# Editing a minibinder against a DUF4242 domain-containing protein

The target is a DUF4242 domain-containing protein from Flavobacteriaceae.

Target sequence: MKDVKAMAAIVMVMMFCSISGQAQEAKTKQELKTYLIERDIPNAGQLNQEELEGISKKSCSVLETMTDIEWVNSYVMDNKVYCLYRATTPELINQHAKDAGFPVTSIMEIGSVIGPKTAN

Starting minibinder: STREKLEQYERLVKEMLEQHKDALEENGGGAEAEELFAAENPMFKYFRRQRKIAEERLKEEEAEEGAQ

Structure prediction before any mutation:
């Protein structure tokens, strides 16, 4: 009993923020594409841990109201943030950005991802 | 530069206020509504903080130039 509700809440949040599991396959049939989002944020490298946590929580909170969009990772640099999202259209990325208060400099579709495993 | 960064933060703050103008007006507008918005929007809160820091630094730089 402990936390069937707590586990369900965690799973729902994880499903919207970083899910790659089997629960997502349920009723969604639309093809997700991968996008790289460039965000010009002056002094982004000076964001402290509390600020990064707050920004992350805001992103997840907005995603709870959306479908067909998934946040994968974000990479914070000195004056930029690059974000990886999966979504059916870039309009969902723009809507998420508006609702979360994140600037968008560009949205680029990623066609392929390669790495050491691709050499096999 | 400090002035270029200040201008960037000013634009970012202004754009977010405009994007959310209707919600701010429903909360009465003004400083109180803006504080409620900042409490709910961490990136906006960060841009305001960085704007303030850049303003202070620019004042220090101008005072140093005047002392030469």
């Amino acid at each position: 009993m402990k936390d069937v509700k707590a586990m369900a809440a965690i799973v729902m949040v994880m499903m919207f923020c970083s899910i790659s599991g089997q629960a997502q396959e349920a009723k969604t049939k639309q093809e997700l594409k991968t996008y790289l989002i460039e965000r010009d944020i002056p002094n982004a490298g000076q964001l402290n841990q509390e600020e990064l946590e707050g920004i992350s929580k805001k992103s997840c909170s907005v995603l709870e109201t959306m479908t067909d969009i998934e946040w994968v990772n974000s990479y914070v640099m000195d004056n930029k943030v690059y974000c990886l999202y999966r979504a059916t259209t870039p309009e969902l990325i723009n809507q998420h950005a508006k609702d979360a208060g994140f600037p968008v400099t560009s949205i680029m579709e990623i066609g392929s991802v390669i790495g050491p495993k691709t050499a096999n | 530069s400090t002035r270029e960064k200040l201008e960037q933060y000013e634009r970012l703050v202004k754009e977010m206020l405009e994007q959310h103008k209707d919600a701010l007006e429903e909360n009465g507008g003004g400083a109180e509504a803006e504080e409620l918005f900042a409490a709910e929007n961490p990136m906006f809160k960060y841009f305001r903080r960085q704007r303030k820091i850049a303003e202070e630094r620019l004042k220090e730089e101008e005072a140093e130039e005047g002392a030469q």

All structures and effects here come from comparing computed models of the complex, and none has been measured.

## Helix 3 and its neighbors

Step 1 applies Y9F/H20F/E40R/M43L to the starting design, the first template (the best design so far). Predicted affinity is lower, and the template stays. F9 lacks the hydroxyl of Y9 and loses the hydrogen bonds to target P42 and N43, while F20 gives up the bond to the target's K98 backbone. R40 keeps its backbone bond to target K58. L43 still touches target I41 and F102, but not I55 and G101 as M43 does. Poorer packing may matter, though no single edit can be blamed.

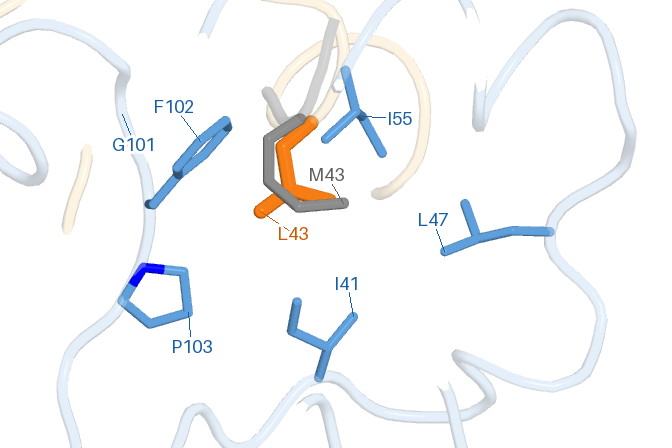
The M43L edit near target I41, I55 and F102, with the old side chain in gray, the new one in orange and target residues in blue. These views use one predicted model apiece and draw its polar contacts as dashes; the text follows the consensus of the predictions, so the two can differ.

Step 2, M43K/Y46I/F47K/R49E, is predicted to be very harmful, and the model cannot place the binder reliably. In the template, M43 and F47 cover a nonpolar patch around target I41, Y46 lies against target L47 and E51, and R49 forms a salt bridge with E51. Lysines on that patch and a glutamate facing E51 are both plausible causes.

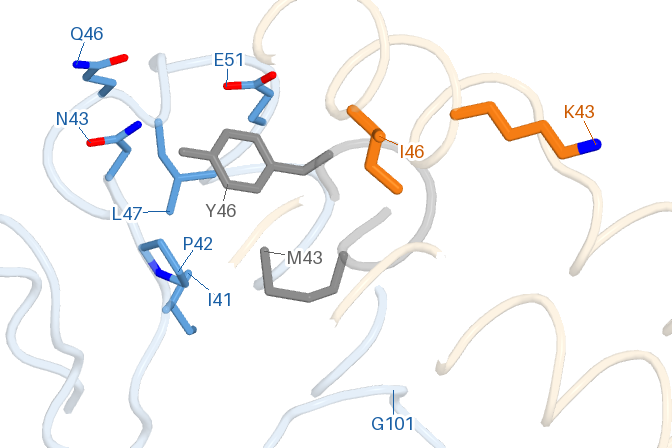
M43K and Y46I overlaid on the template's pose, near target I41, L47 and E51.

With K5S/Q8V/M43V/Q50T in step 3, predicted affinity is much lower, again without a dependable pose. Every replacement is shorter than the original. The binder's K5 and Q50 normally hydrogen-bond to target N43, Q8 rests on target P42, and M43 reaches into the nonpolar patch, so the variant may fall short in several places. The starting design remains the template.

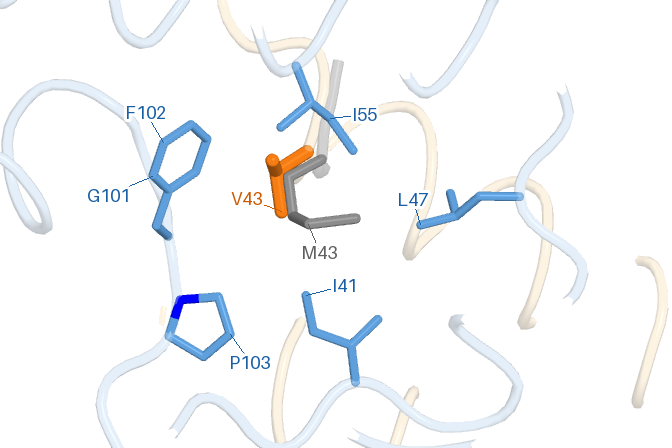
M43V beside target I41, I55, F102 and P103.

Step 4 makes the single edit R49K, which is predicted to be helpful and enters the template. Lysine forms the same salt bridge with target E51 as arginine. Its compact charged tip may fit the site better, but the contacts do not explain the gain.

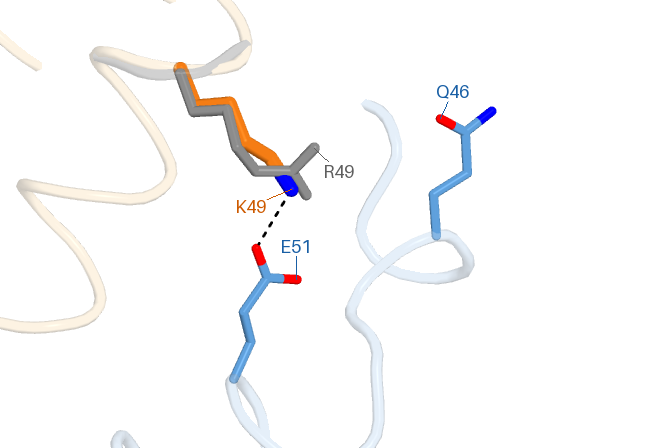
R49K with target Q46 and E51.

Step 5 tries H20Y/Y46I/K49H/Q50M, and predicted affinity is lower, so none is kept. Y20 retains the bond to the target's K98 backbone and also leans on that residue. I46 and M50 both touch target L47, but neither keeps its predecessor's hydrogen bond to target N43. H49, shorter than lysine and mostly uncharged, hardly reaches E51. These polar losses may outweigh a new bond from binder K5 to target N79.

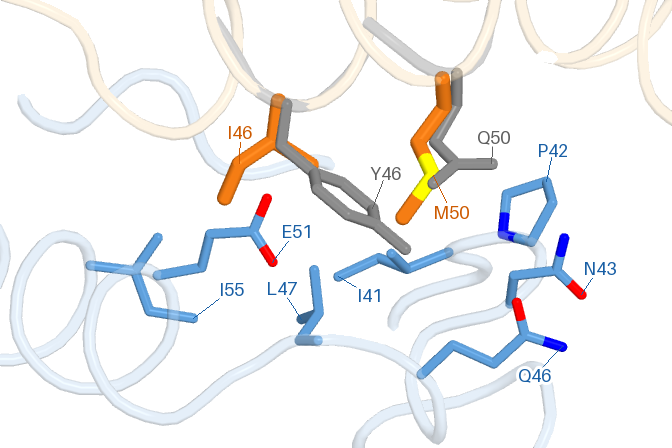
Y46I and Q50M near target N43, L47 and E51.

## Around target K58 and K98

E40S, in step 6, is predicted to be harmless but no improvement, and is not kept. This helix 2 position hydrogen-bonds to target K58 through its backbone, which serine does just as glutamate does. The negative charge appears dispensable.

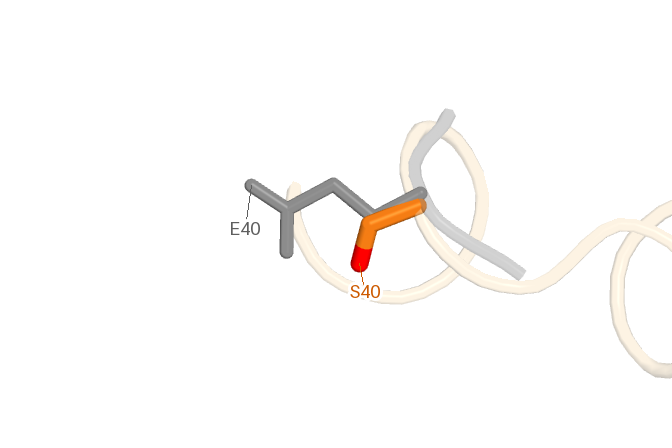
E40S, with no target residue close enough to be drawn.

Step 7, Q19D, leaves predicted affinity about level and the template unchanged. Both side chains only graze target K98 from helix 1. An aspartate near a lysine might suggest a salt bridge, but none forms in the model.

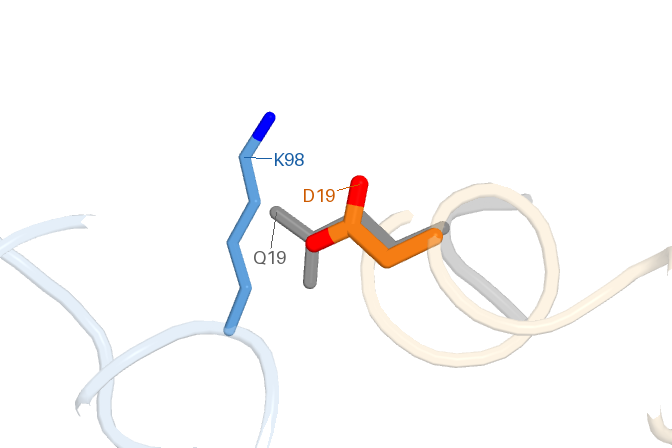
Q19D next to target K98.

In step 8, P42E is predicted to be very harmful and is dropped. No reliable pose emerges. The binder's P42, at the start of helix 3, normally nestles against target G54, I55 and K58. Glutamate could in principle pair with K58, but this spot seems to need proline's compact nonpolar ring, its rigid backbone, or both.

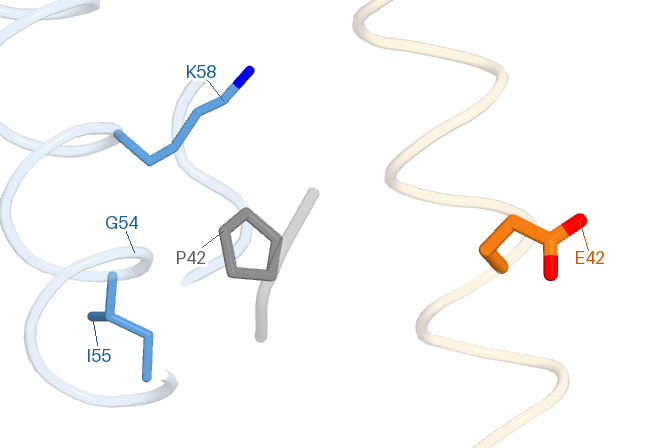
P42E overlaid on the template's pose, with target G54, I55 and K58.

## Helix 1 and the central contacts

Step 9 is Y9L, and predicted affinity is higher, making this the new template. The tyrosine rests on target P42 and hydrogen-bonds to its backbone and to N43. Leucine keeps only the packing against P42, and binder M43 also slips away from target G101. Lost contacts cannot explain a gain, though a smaller nonpolar side chain may sit more comfortably on the proline ring. The result also cautions against blaming step 1 on the missing Y9 hydrogen bonds.

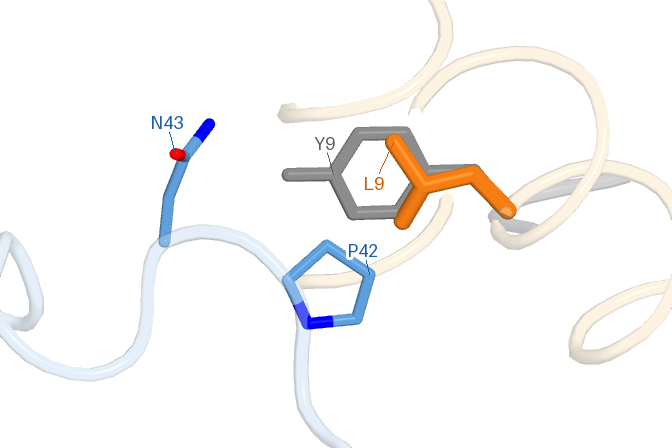
Y9L against target P42 and N43.

Step 10 combines L12Y/E40Y/P42L/F47L. Predicted affinity is far lower, the binder's placement becomes uncertain, and the template holds. The edits replace L12, which lies on target P42 and P103, and shrink F47, which covers target I41 and P103. They also remove the binder's P42, as step 8 does. That makes the proline a suspect, although this combination cannot isolate it.

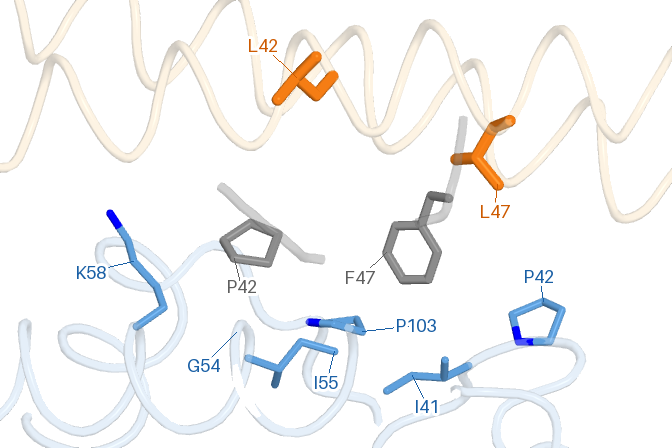
P42L and F47L overlaid on the template's pose, near target I41, I55, K58 and P103.

L12N alone, in step 11, is predicted to be harmless, with no gain to carry forward. The asparagine trades leucine's packing on target P42 and P103 for a hydrogen bond to the target's D40 backbone. Binder K5 now touches target P42, Q8 touches D40, and Y46 bonds to the target's P42 backbone. The new contacts seem roughly to repay the lost ones.

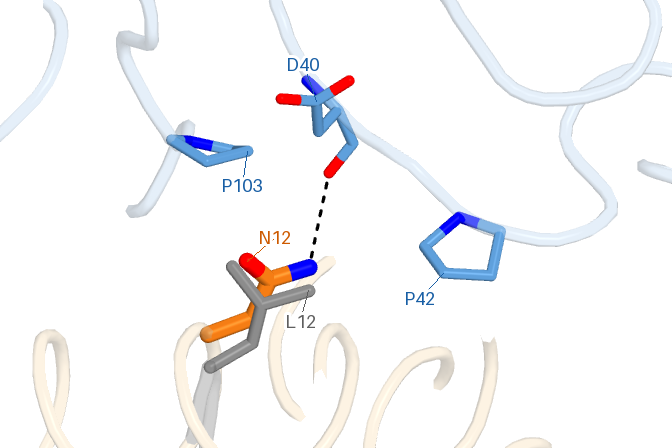
L12N among target D40, P42 and P103.

## The edges of the interface

Step 12 reverses a charge with K49E, which is predicted to be harmful and is discarded. The salt bridge to target E51 gives way to neighboring negative charges, which should repel each other. Alongside the arginine and lysine results, this suggests that position 49 needs a positive charge.

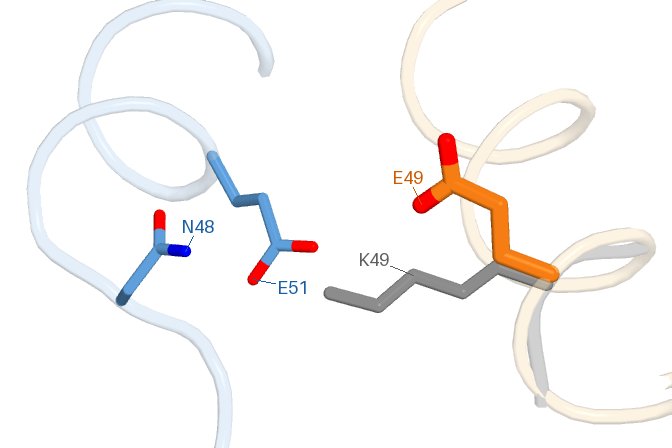
K49E with target N48 and E51.

For E40Y in step 13, predicted affinity is lower, so E40 stays. The backbone bond to target K58 survives, binder M43 regains target G101, and Y46 adds a bond to the target's P42 backbone. These contacts do not account for the loss. Since serine is tolerated here, the bulky ring is a likelier problem than the missing charge.

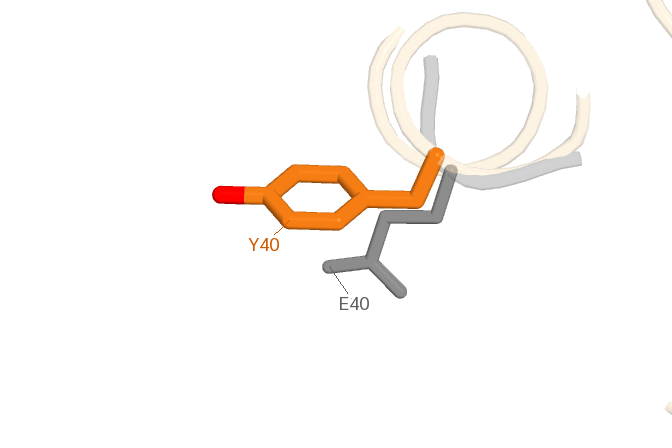
E40Y, with no target residue near enough to appear.

Step 14, E65T, makes no real difference to predicted affinity and is left out. The position lies near the far end of helix 3, where neither residue holds a lasting contact with the target.

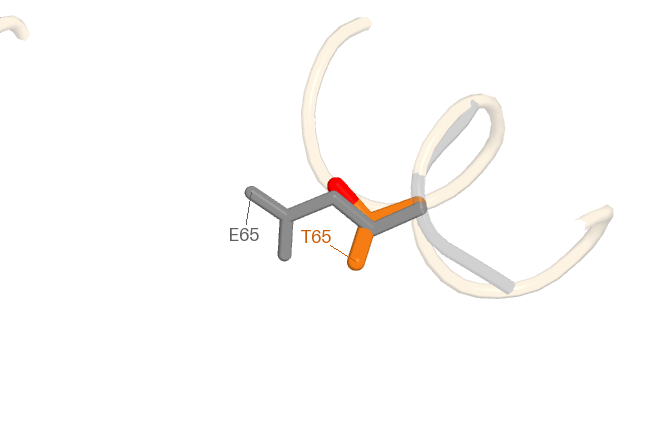
E65T, shown without target residues because none lies close by.

## Around the target's D40 to A44 stretch and K98

Step 15 brings L12N/E26A/Y46F/A54V, which together are predicted to be helpful and become the template. N12 again bonds to the target's D40 backbone, with the same added contacts from binder K5 and Q8. A26 stays clear of the target, and V54 only brushes target N43. F46 loses the tyrosine's hydrogen bond to the N43 backbone but keeps target L47 and E51, and now also packs against I41, N43 and A44.

Removing the hydroxyl may let the ring settle more snugly into this largely nonpolar site. With L12N neutral by itself, Y46F is an appealing explanation, but it is never tested alone and the gain belongs to the group.

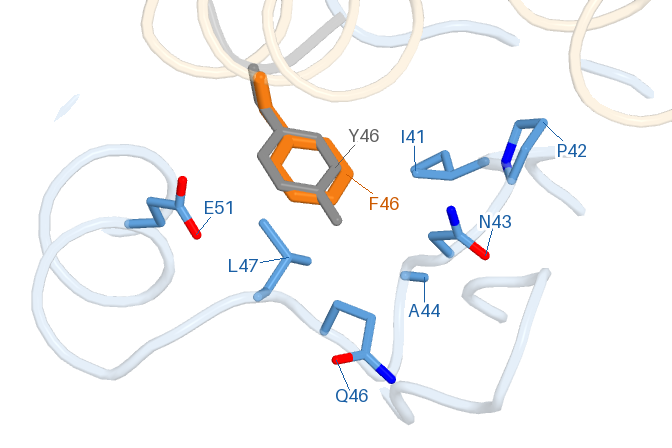
Y46F surrounded by target I41, N43, A44, L47 and E51.

Step 16 repeats Q19D on the new template. It is predicted to be harmless, brings no benefit and is not kept. D19 now rests against target K98, binder N12 touches target P103, and H20 touches target D99. As in step 11, extra contacts need not mean higher predicted affinity.

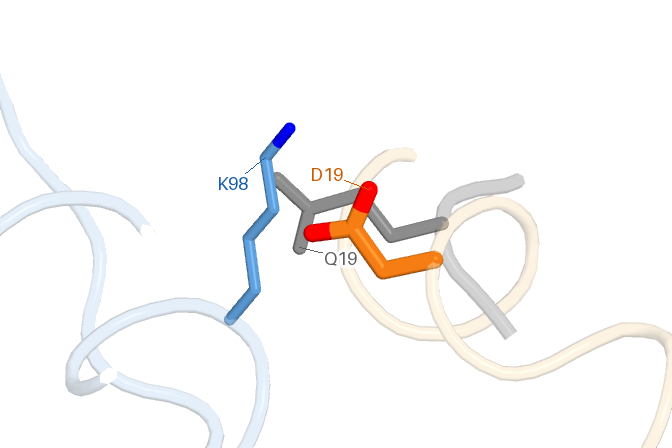
Q19D beside target K98.

## What the target wants from a binder

The best design is the template from step 15, carrying Y9L/L12N/E26A/Y46F/R49K/A54V. Its predicted affinity is much higher than that of the starting design, and its interface is modeled with confidence.

Final minibinder: STREKLEQLERNVKEMLEQHKDALEANGGGAEAEELFAAENPMFKFFRKQRKIVEERLKEEEAEEGAQ

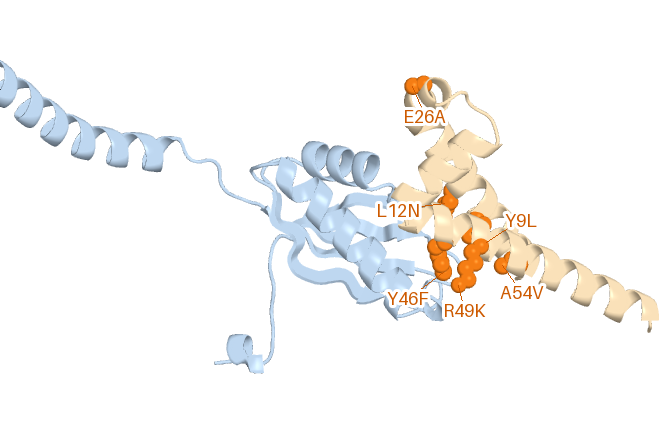
The final complex, with the target in pale blue, the binder in pale orange and side chains that differ from the start as orange spheres.

The predictions favor a nonpolar center on helix 3. Binder P42 sits against target G54, I55 and K58, M43 against I41, I55 and F102, and F47 against I41 and P103. An aromatic ring at binder position 46, phenylalanine in the best design, spans target I41 to E51. Of these, only the proline is tested by a single edit, so support for the others comes from combinations and contacts.

Around that center, the predictions favor a positive charge at binder position 49 facing target E51, with lysine ahead of arginine, and leucine over tyrosine at position 9 against target P42. The best design also keeps hydrogen bonds from K5 and Q50 to target N43, and from H20 to the K98 backbone. Binder position 12 accepts leucine or asparagine, and positions 19 and 65 tolerate the edits tried.

The models argue against replacing the binder's P42, placing a negative charge at 49 or putting tyrosine at 40. With less certainty, they also argue against shortening or charging M43 and F47.